# Fitting an antibody to a helix-turn-helix surface

The target, a helix-turn-helix protein, mixes oily side chains with charges of both signs at this site. An antibody must cover the oily patches without stranding a charge away from water.

Target: MFKNQADGRKNLVGIKIHEVRKARGISQRQVADDLNEMGLIIDKNAVQRMESGQRFITDIELITIAKYLDIPLNELMASFSK

Starting antibody: VH: EVQLVESGGGLVQPGGSLRLSCAASGYTLSYRAMHWVRQAPGKGLEWVGMILSGIDMLRFNPNFKDRFTISADTSKNTAYLQMNSLRAEDTAVYYCATGRPPPKGFAYWGQGTLVTVSS VL: DIQMTQSPSSLSASVGDRVTITCKSSQSINPLSLLLNDLAWYQQKPGKAPKLLIYWASKLQSGVPSRFSGSGSGTDFTLTISSLQPEDFATYYCQQQLYGRVTFGQGTKVEIK

The two are predicted to dock like this:
Amino acid sequence: MFKNQADGRKNLVGIKIHEVRKARGISQRQVADDLNEMGLIIDKNAVQRMESGQRFITDIELITIAKYLDIPLNELMASFSK
Amino acid sequence: EVQLVESGGGLVQPGGSLRLSCAASGYTLSYRAMHWVRQAPGKGLEWVGMILSGIDMLRFNPNFKDRFTISADTSKNTAYLQMNSLRAEDTAVYYCATGRPPPKGFAYWGQGTLVTVSS
Amino acid sequence: DIQMTQSPSSLSASVGDRVTITCKSSQSINPLSLLLNDLAWYQQKPGKAPKLLIYWASKLQSGVPSRFSGSGSGTDFTLTISSLQPEDFATYYCQQQLYGRVTFGQGTKVEIK
């Protein structure tokens, strides 16, 4: 049985989420609050686990996160295509 | 808080070039989209383009793609609009604008800088 | 690209009137049926930069009077001023911002009559 993981992570985009959040001076709590306002119901711990790769990210979540970051999904994911 | 200040506008002859600057303070430019918007006298708002320098993302209104370029210098927290082969119809006030995540429209605008293209 | 068409192009109204401005997009700006419409409304007075009034079609920007409201989804959007005030005589623009690509409506000038 294969785990659904890459390099020990359950998601790749969490790396970019962390980078952008830190550069914008936004807490994980604020990301969670903003996503809730957009209709994605998650808490601070879910954001932390997304960033650390300990949680899967669904396609609906990913589309919402791309809107949140104001980045087209294909460009958000391109940072991992090398 | 966030402030945007445009500069570099002025009188230029047709066929000339001009570089506008948008100096930002109160945030880090590399992870926010910086938009250029222009407004000809008596006319509406027209989006020129945007840069999100942290991922090297550029988007342009097709009407400007061959004559205008957008760049940023993150060490100076400044975005630039390079305008070449200027025409009379490029006469406008040029604004820079941005917002905070999540994208909620443009909450922050500069004061604008006037570009006049005339013989 | 997505075109935004406002109507009317101009209108004359008196203080106290209810004013309605519409904005239509050439295609849906909520293409995945998510609840979030990337549609904003701006007010602009002569010689000034635009001021954000409404975002996500219906959310009131901080510091904007409650007489302003927005509604609509998909392709059809409306800005309403419930009781026009002297400071509301201005030009109004709608704007879409789907994935960092921006289009403004052509504007609606609201004049005193």
């Amino acid at each position: 049985m294969f785990k659904n993981q890459a390099d020990g992570r359950k998601n790749l985009v969490g790396i970019k989420i962390h980078e952008v959040r830190k550069a914008r001076g936004i807490s994980q709590r604020q990301v969670a609050d903003d996503l809730n306002e957009m209709g994605l119901i998650i808490d601070k711990n879910a954001v932390q686990r997304m960033e650390s790769g300990q949680r899967f990210i669904t396609d609906i979540e990913l589309i919402t996160i791309a809107k949140y970051l104001d980045i087209p999904l294909n460009e958000l994911m391109a940072s991992f295509s090398k | 808080e966030v402030q945007l200040v445009e500069s570099g506008g002025g009188l230029v002859q047709p066929g000339g070039s001009l570089r506008l600057s948008c100096a930002a303070s109160g945030y880090t430019l590399s992870y926010r989209a910086m938009h250029w918007v222009r407004q000809a006298p008596g006319k509406g708002l027209e989006w020129v383009g945007m840069i999100l320098s942290g991922i090297d993302m550029l988007r342009f209104n097709p009407n400007f793609k061959d004559r205008f370029t957008i760049s940023a210098d993150t060490s100076k927290n400044t975005a630039y609009l390079q305008m070449n082969s200027l025409r009379a119809e490029d006469t406008a006030v040029y604004y820079c604008a941005t917002g905070r995540p999540p994208p909620k429209g443009f909450a922050y605008w500069g004061q604008g800088t006037l570009v006049t293209v005339s013989s | 690209d997505i075109q935004m068409t406002q109507s009317p192009s101009s209108l004359s109204a008196s203080v106290g009137d209810r004013v309605t401005i519409t904005c239509k997009s050439s295609q849906s700006i909520n293409p995945l049926s998510l609840l979030l419409n990337d549609l904003a409304w701006y007010q602009q007075k002569p010689g000034k930069a635009p001021k954000l009034l409404i975002y996500w079609a219906s959310k009131l920007q901080s510091g904007v009077p409650s007489r302003f409201s927005g509604s609509g989804s998909g392709t059809d959007f409306t800005l309403t001023i419930s009781s026009l005030q002297p400071e509301d005589f201005a030009t109004y623009y709608c704007q879409q911002q789907l994935y960092g690509r921006v289009t403004f409506g052509q504007g609606t000038k609201v004049e005193i009559k």

Numbering runs sequentially along each chain. All structures and binding changes here are computed, not measured. Each mutant is compared with the parent, the best design so far.

## Mutant 1

Should heavy-chain Y31N with R59T be considered a predicted downgrade?

Result: No, essentially a lateral move. In CDR-H1, Asn31 keeps tyrosine's contact with target Ala23 and backbone hydrogen bond to Arg24, but loses Val20. In CDR-H2, Thr59 trades a salt bridge with target Glu75 for packing against Pro72.

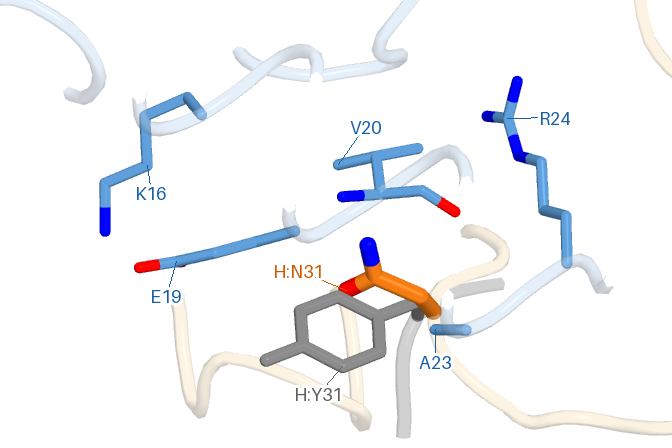
Heavy-chain Y31N near target Val20, Ala23 and Arg24, with the old side chain gray, the new orange and target residues blue. Only one of the repeated predictions is pictured each time, with dashes for its possible hydrogen bonds; the text goes by what most predictions agree on, which may be fewer bonds.

## Mutant 2

Is predicted binding gained or reduced with light-chain L34F and D38E?

Result: Neither. In CDR-L1, Phe34 newly reaches target Ile60 and Ile63, and Glu38 pairs with Lys67, which aspartate only grazed. Loss of the heavy-chain salt bridge to target Glu75 may offset these gains.

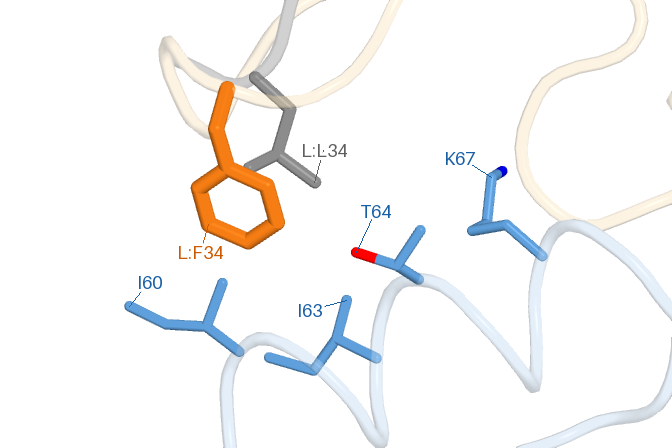
Light-chain L34F near target Ile60 and Ile63.

## Mutant 3

Might light-chain D38E with W56R be expected to bind more poorly?

Result: Yes, much more poorly. The mutant cannot be placed reliably. Arginine replaces a CDR-L2 ring that covers target Glu37 and Met38, a plausible cost, though neither swap is isolated.

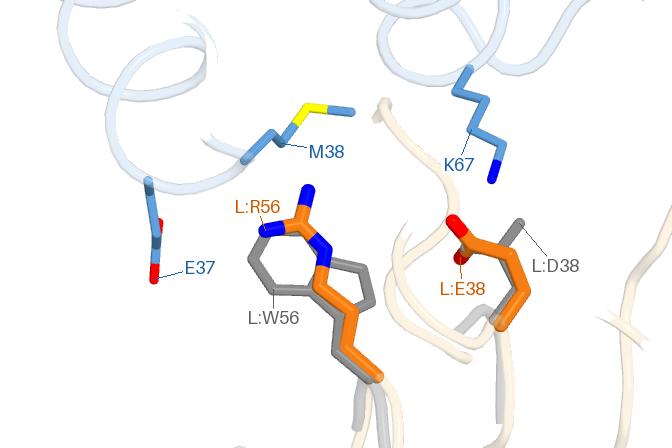
Light-chain W56R and D38E overlaid on the parent's pose, near target Glu37, Met38 and Lys67.

## Mutant 4

After heavy-chain R59Y, is the antibody predicted to attach better?

Result: No, about as before. Tyrosine gives up the salt bridge to target Glu75 and rests against Pro72, suggesting that this bridge is replaceable.

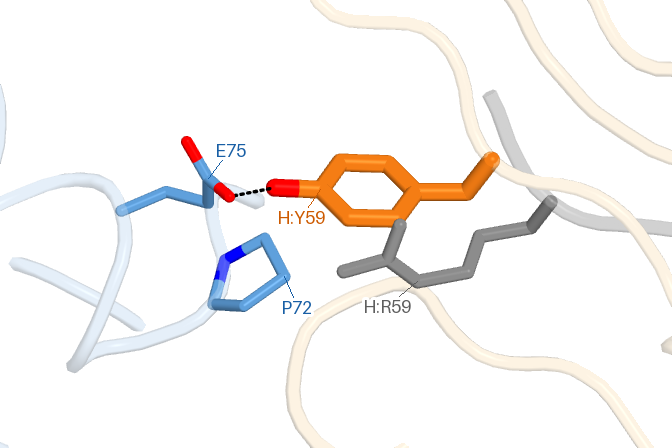
Heavy-chain R59Y near target Pro72 and Glu75.

## Mutant 5

Does heavy-chain P102H make the modelled antibody stick better?

Result: No, binding worsens, and the pose becomes uncertain. Pro102 in CDR-H3 nestles against target Asp34, Met38 and Tyr68. Histidine is larger, more polar and lacks proline's backbone restraint; any of these could matter.

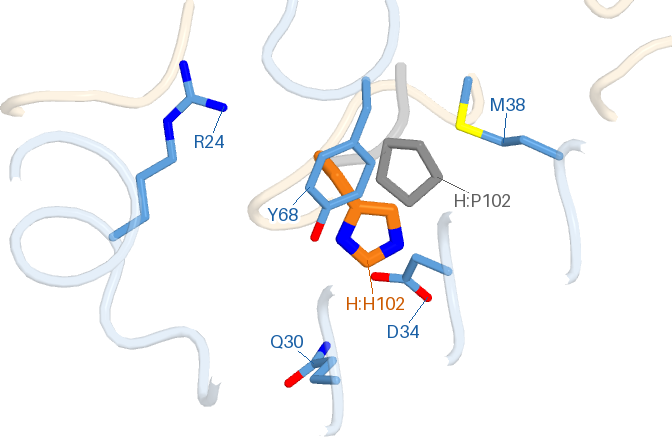
Heavy-chain P102H near target Asp34, Met38 and Tyr68.

## Mutant 6

Is heavy-chain P102L with P103I a predicted downgrade?

Result: Yes, a large one, with no dependable pose. The parent's Pro103 lies against target Lys67 and Asp70. Both replacements are hydrophobic, so oiliness alone seems unable to substitute for the proline pair.

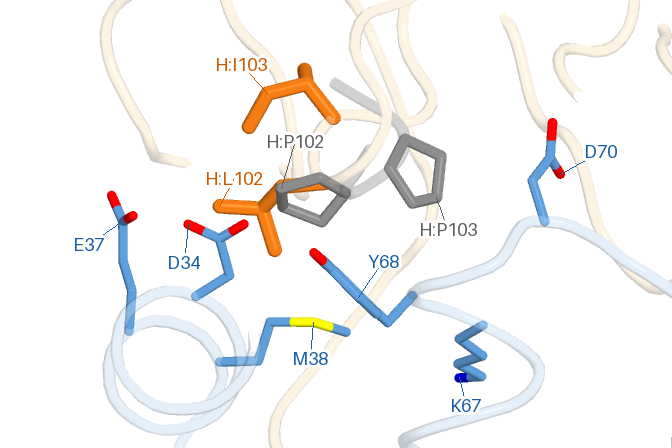
Heavy-chain P102L and P103I near target Met38, Lys67, Tyr68 and Asp70.

## Mutant 7

Is computed binding gained or reduced with heavy-chain K104G and light-chain W56R?

Result: Reduced, and placement is unclear. The swaps remove Lys104's salt bridge to target Glu37 and the tryptophan covering Glu37 and Met38. Either loss could be responsible.

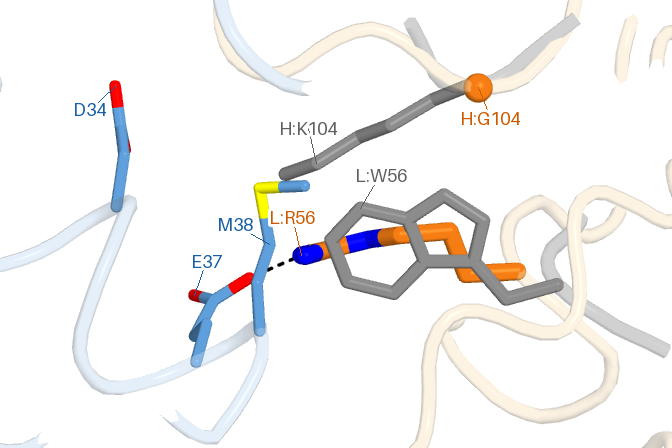
Light-chain W56R and heavy-chain K104G near target Glu37 and Met38.

## Mutant 8

Might heavy-chain R59K be expected to bind more poorly?

Result: No, it should bind better, and it becomes the parent. Lysine keeps arginine's salt bridge to target Glu75, while heavy-chain Pro101 loses touch with target Tyr68. These contacts do not explain the gain.

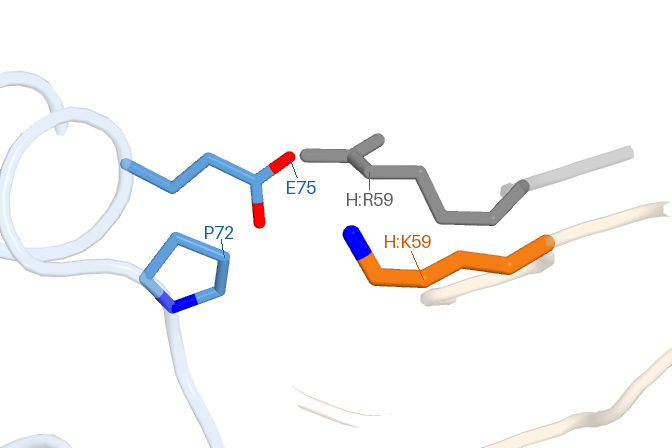
Heavy-chain R59K near target Pro72 and Glu75.

## Mutant 9

After heavy-chain K59W and P102D, is attachment predicted to improve?

Result: No, it weakens sharply, leaving no trustworthy pose. Tryptophan cannot form a salt bridge with target Glu75, and aspartate replaces the proline beside target Asp34. Their effects cannot be separated here.

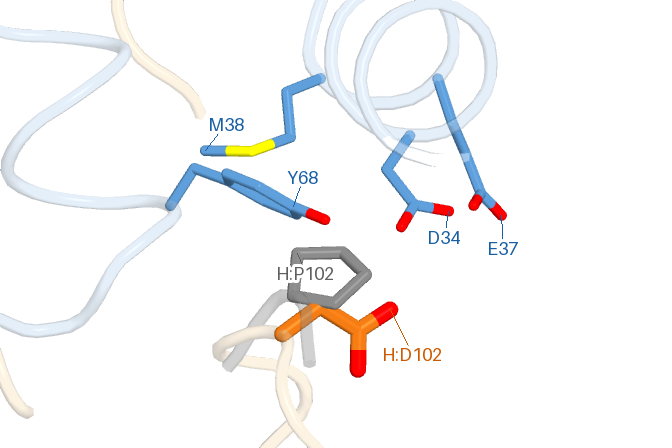
Heavy-chain P102D near target Asp34, Glu37, Met38 and Tyr68.

## Mutant 10

Does heavy-chain Y31N alone make the modelled antibody stick better?

Result: No, binding is far worse and the pose unresolved. This parent's Tyr31 contacts target Glu19, Val20, Ala23 and Arg24, hydrogen-bonding to Glu19 as well as Arg24. Asparagine may be too short for this arrangement. Mutant 1 tolerated it alongside Thr59, so the cost apparently depends on context.

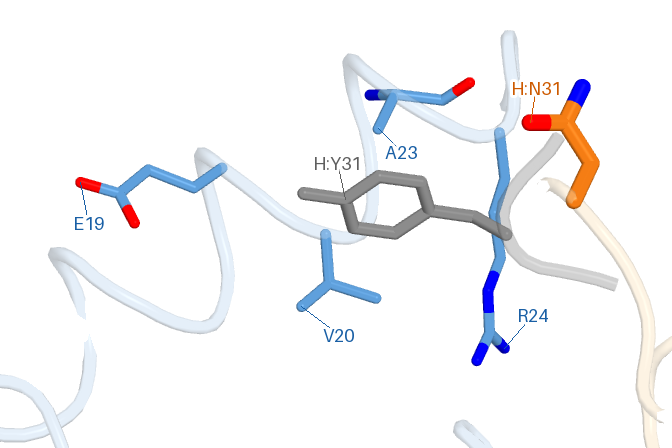
Heavy-chain Y31N near target Glu19, Val20, Ala23 and Arg24.

## Mutant 11

Should heavy-chain P102N count as a predicted downgrade?

Result: Yes, a severe one, without a convincing pose. Asparagine is fairly small, so excess bulk is probably not the only way to spoil proline's fit against target Met38 and Tyr68.

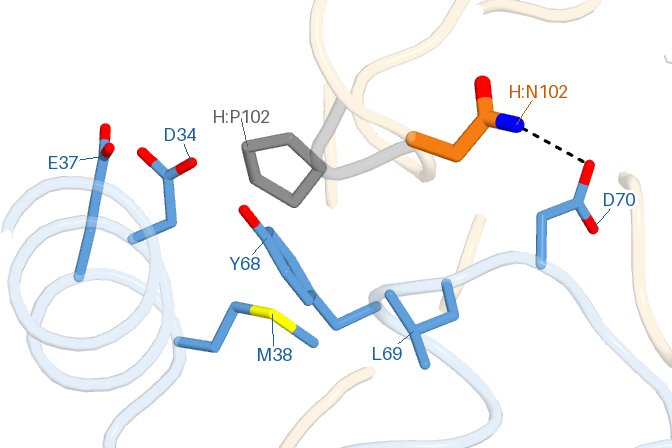
Heavy-chain P102N near target Asp34, Met38 and Tyr68.

## Mutant 12

Is predicted binding gained or reduced with heavy-chain P102D alone?

Result: Greatly reduced, with uncertain placement. This swap could account for mutant 9 by itself. Repulsion from target Asp34 and Glu37 may contribute, but uncharged replacements also fare poorly, pointing to the loss of proline itself.

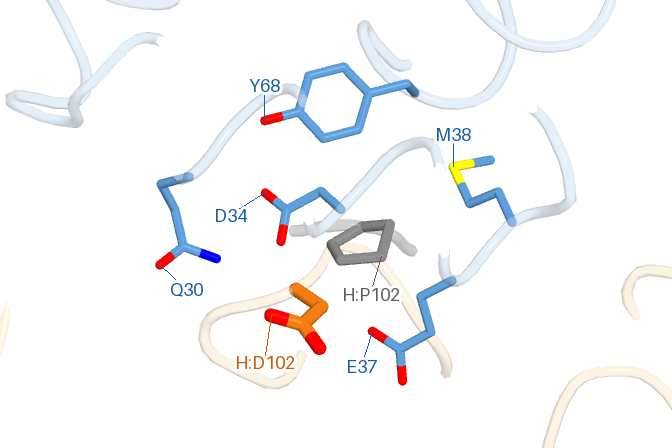
Heavy-chain P102D overlaid on the parent's pose, near target Asp34, Glu37 and Met38.

## Mutant 13

Might heavy-chain S30R be expected to bind more poorly?

Result: Yes, and no clear pose emerges. Ser30 in CDR-H1 only brushes target Ala23 and Arg24. A long cation might crowd this edge or repel Arg24.

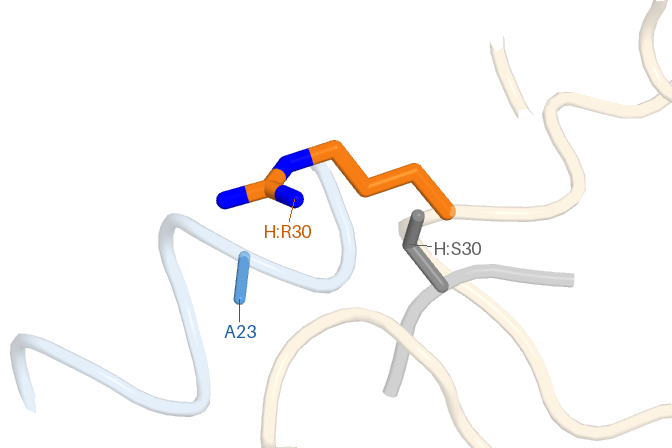
Heavy-chain S30R near target Ala23.

## Mutant 14

After heavy-chain M57Y and light-chain L36P, is the antibody predicted to attach better?

Result: Yes, and both swaps enter the parent. Tyr57 in CDR-H2 keeps methionine's packing against target Pro72. Pro36 in CDR-L1 retains target Met38 but drops leucine's backbone hydrogen bond to Lys67. Nearby, light-chain Leu34 gains target Ile60, and Leu35 gains Thr64 and Lys67. Proline may reshape this loop, but neither swap can be credited alone.

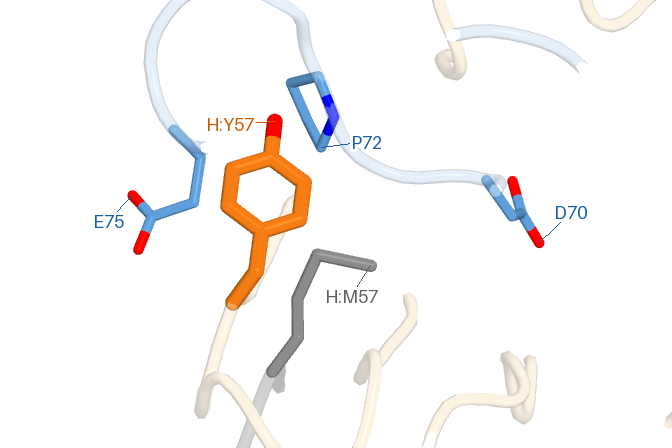
Heavy-chain M57Y near target Asp70, Pro72 and Glu75.

## Mutant 15

Does heavy-chain P101L make the modelled antibody stick better?

Result: No, binding stays roughly where it was. Leucine keeps proline's contact with target Arg24 and adds Tyr68, to no evident benefit. This CDR-H3 position seems more forgiving than its neighbor, 102.

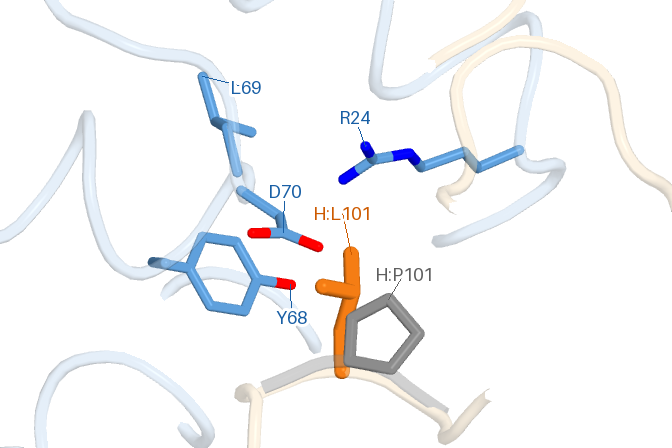
Heavy-chain P101L near target Arg24 and Tyr68.

## Mutant 16

Is light-chain D38T a predicted downgrade?

Result: No, a large upgrade, and the new parent. Threonine keeps the packing against target Lys67 but gives up the salt bridge aspartate makes in the preceding parent. The pose shifts: heavy-chain Tyr31 leaves target Glu19 and Val20 to pack against Arg24 and Gly25, and heavy-chain Leu52 reaches Arg24. A neutral side chain may let the antibody settle better while avoiding the cost of dehydrating a carboxylate.

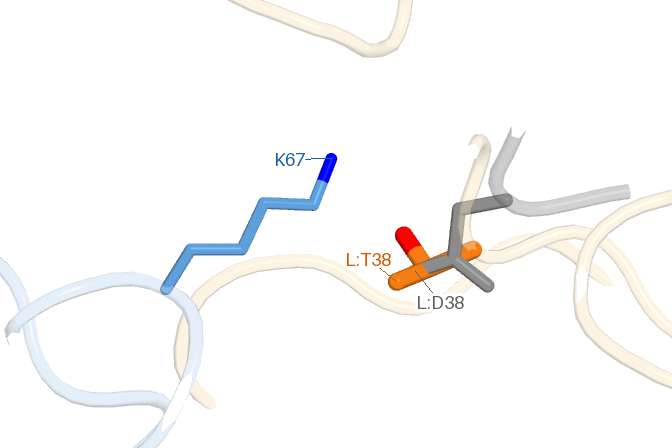
Light-chain D38T near target Lys67.

## Mutant 17

Is computed binding gained or reduced with heavy-chain P102I?

Result: Sharply reduced. Isoleucine still touches target Asp34 and Tyr68 but loses Met38. Hydrogen bonds from heavy-chain Tyr31 to target Arg24 and from light-chain Asn30 to target Lys67 also disappear. Despite new contacts elsewhere, losing proline seems to unsettle the wider interface.

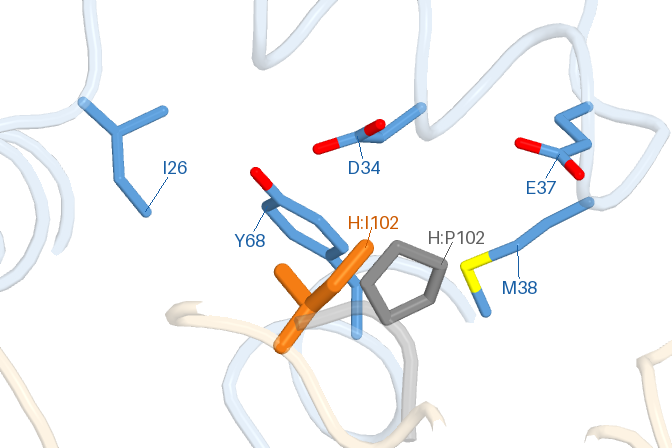
Heavy-chain P102I near target Asp34, Met38 and Tyr68.

## The resulting design

Mutant 16 is the best overall, carrying heavy-chain M57Y and R59K with light-chain L36P and D38T. It is predicted to bind far better than the starting antibody, with a confidently modelled interface.

Final antibody: VH: EVQLVESGGGLVQPGGSLRLSCAASGYTLSYRAMHWVRQAPGKGLEWVGMILSGIDYLKFNPNFKDRFTISADTSKNTAYLQMNSLRAEDTAVYYCATGRPPPKGFAYWGQGTLVTVSS VL: DIQMTQSPSSLSASVGDRVTITCKSSQSINPLSLLPNTLAWYQQKPGKAPKLLIYWASKLQSGVPSRFSGSGSGTDFTLTISSLQPEDFATYYCQQQLYGRVTFGQGTKVEIK

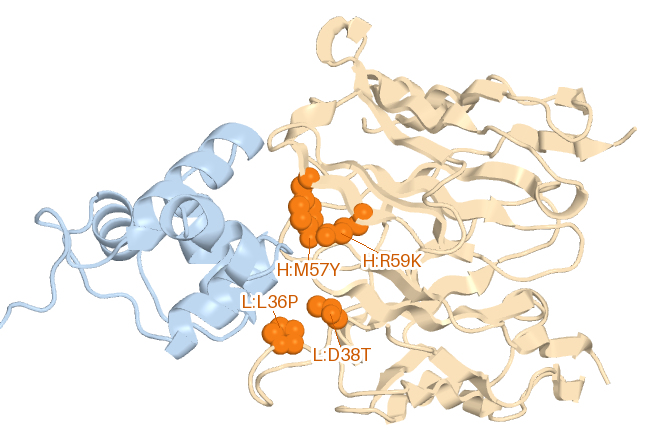
The final complex, with the target pale blue, the antibody pale orange and changed side chains as orange spheres.

## What this target wants

The predictions favor proline at heavy-chain 102, against target Asp34, Met38 and Tyr68; every replacement tried fares worse. They also favor keeping heavy-chain Pro103 and Lys104 and light-chain Trp56, the last two meeting target Glu37, although these are tested only in paired swaps.

On the flanks, the favored design places heavy-chain Tyr31 against target Ala23 through Gly25, and heavy-chain Tyr57 against target Ile71, Pro72 and Glu75. Lysine is preferred at heavy-chain 59, though its salt bridge is absent from the final model. Light-chain Tyr99 and Gly100, both untested, hydrogen-bond to target Asp70.

Around target Lys67, the predictions favor a closely packed CDR-L1, with light-chain Pro36, whose backbone bond to Lys67 returns in the final model, and neutral Thr38. They argue against arginine at heavy-chain 30, against shortening heavy-chain Tyr31 alone, and against assuming that an extra contact or salt bridge must strengthen binding.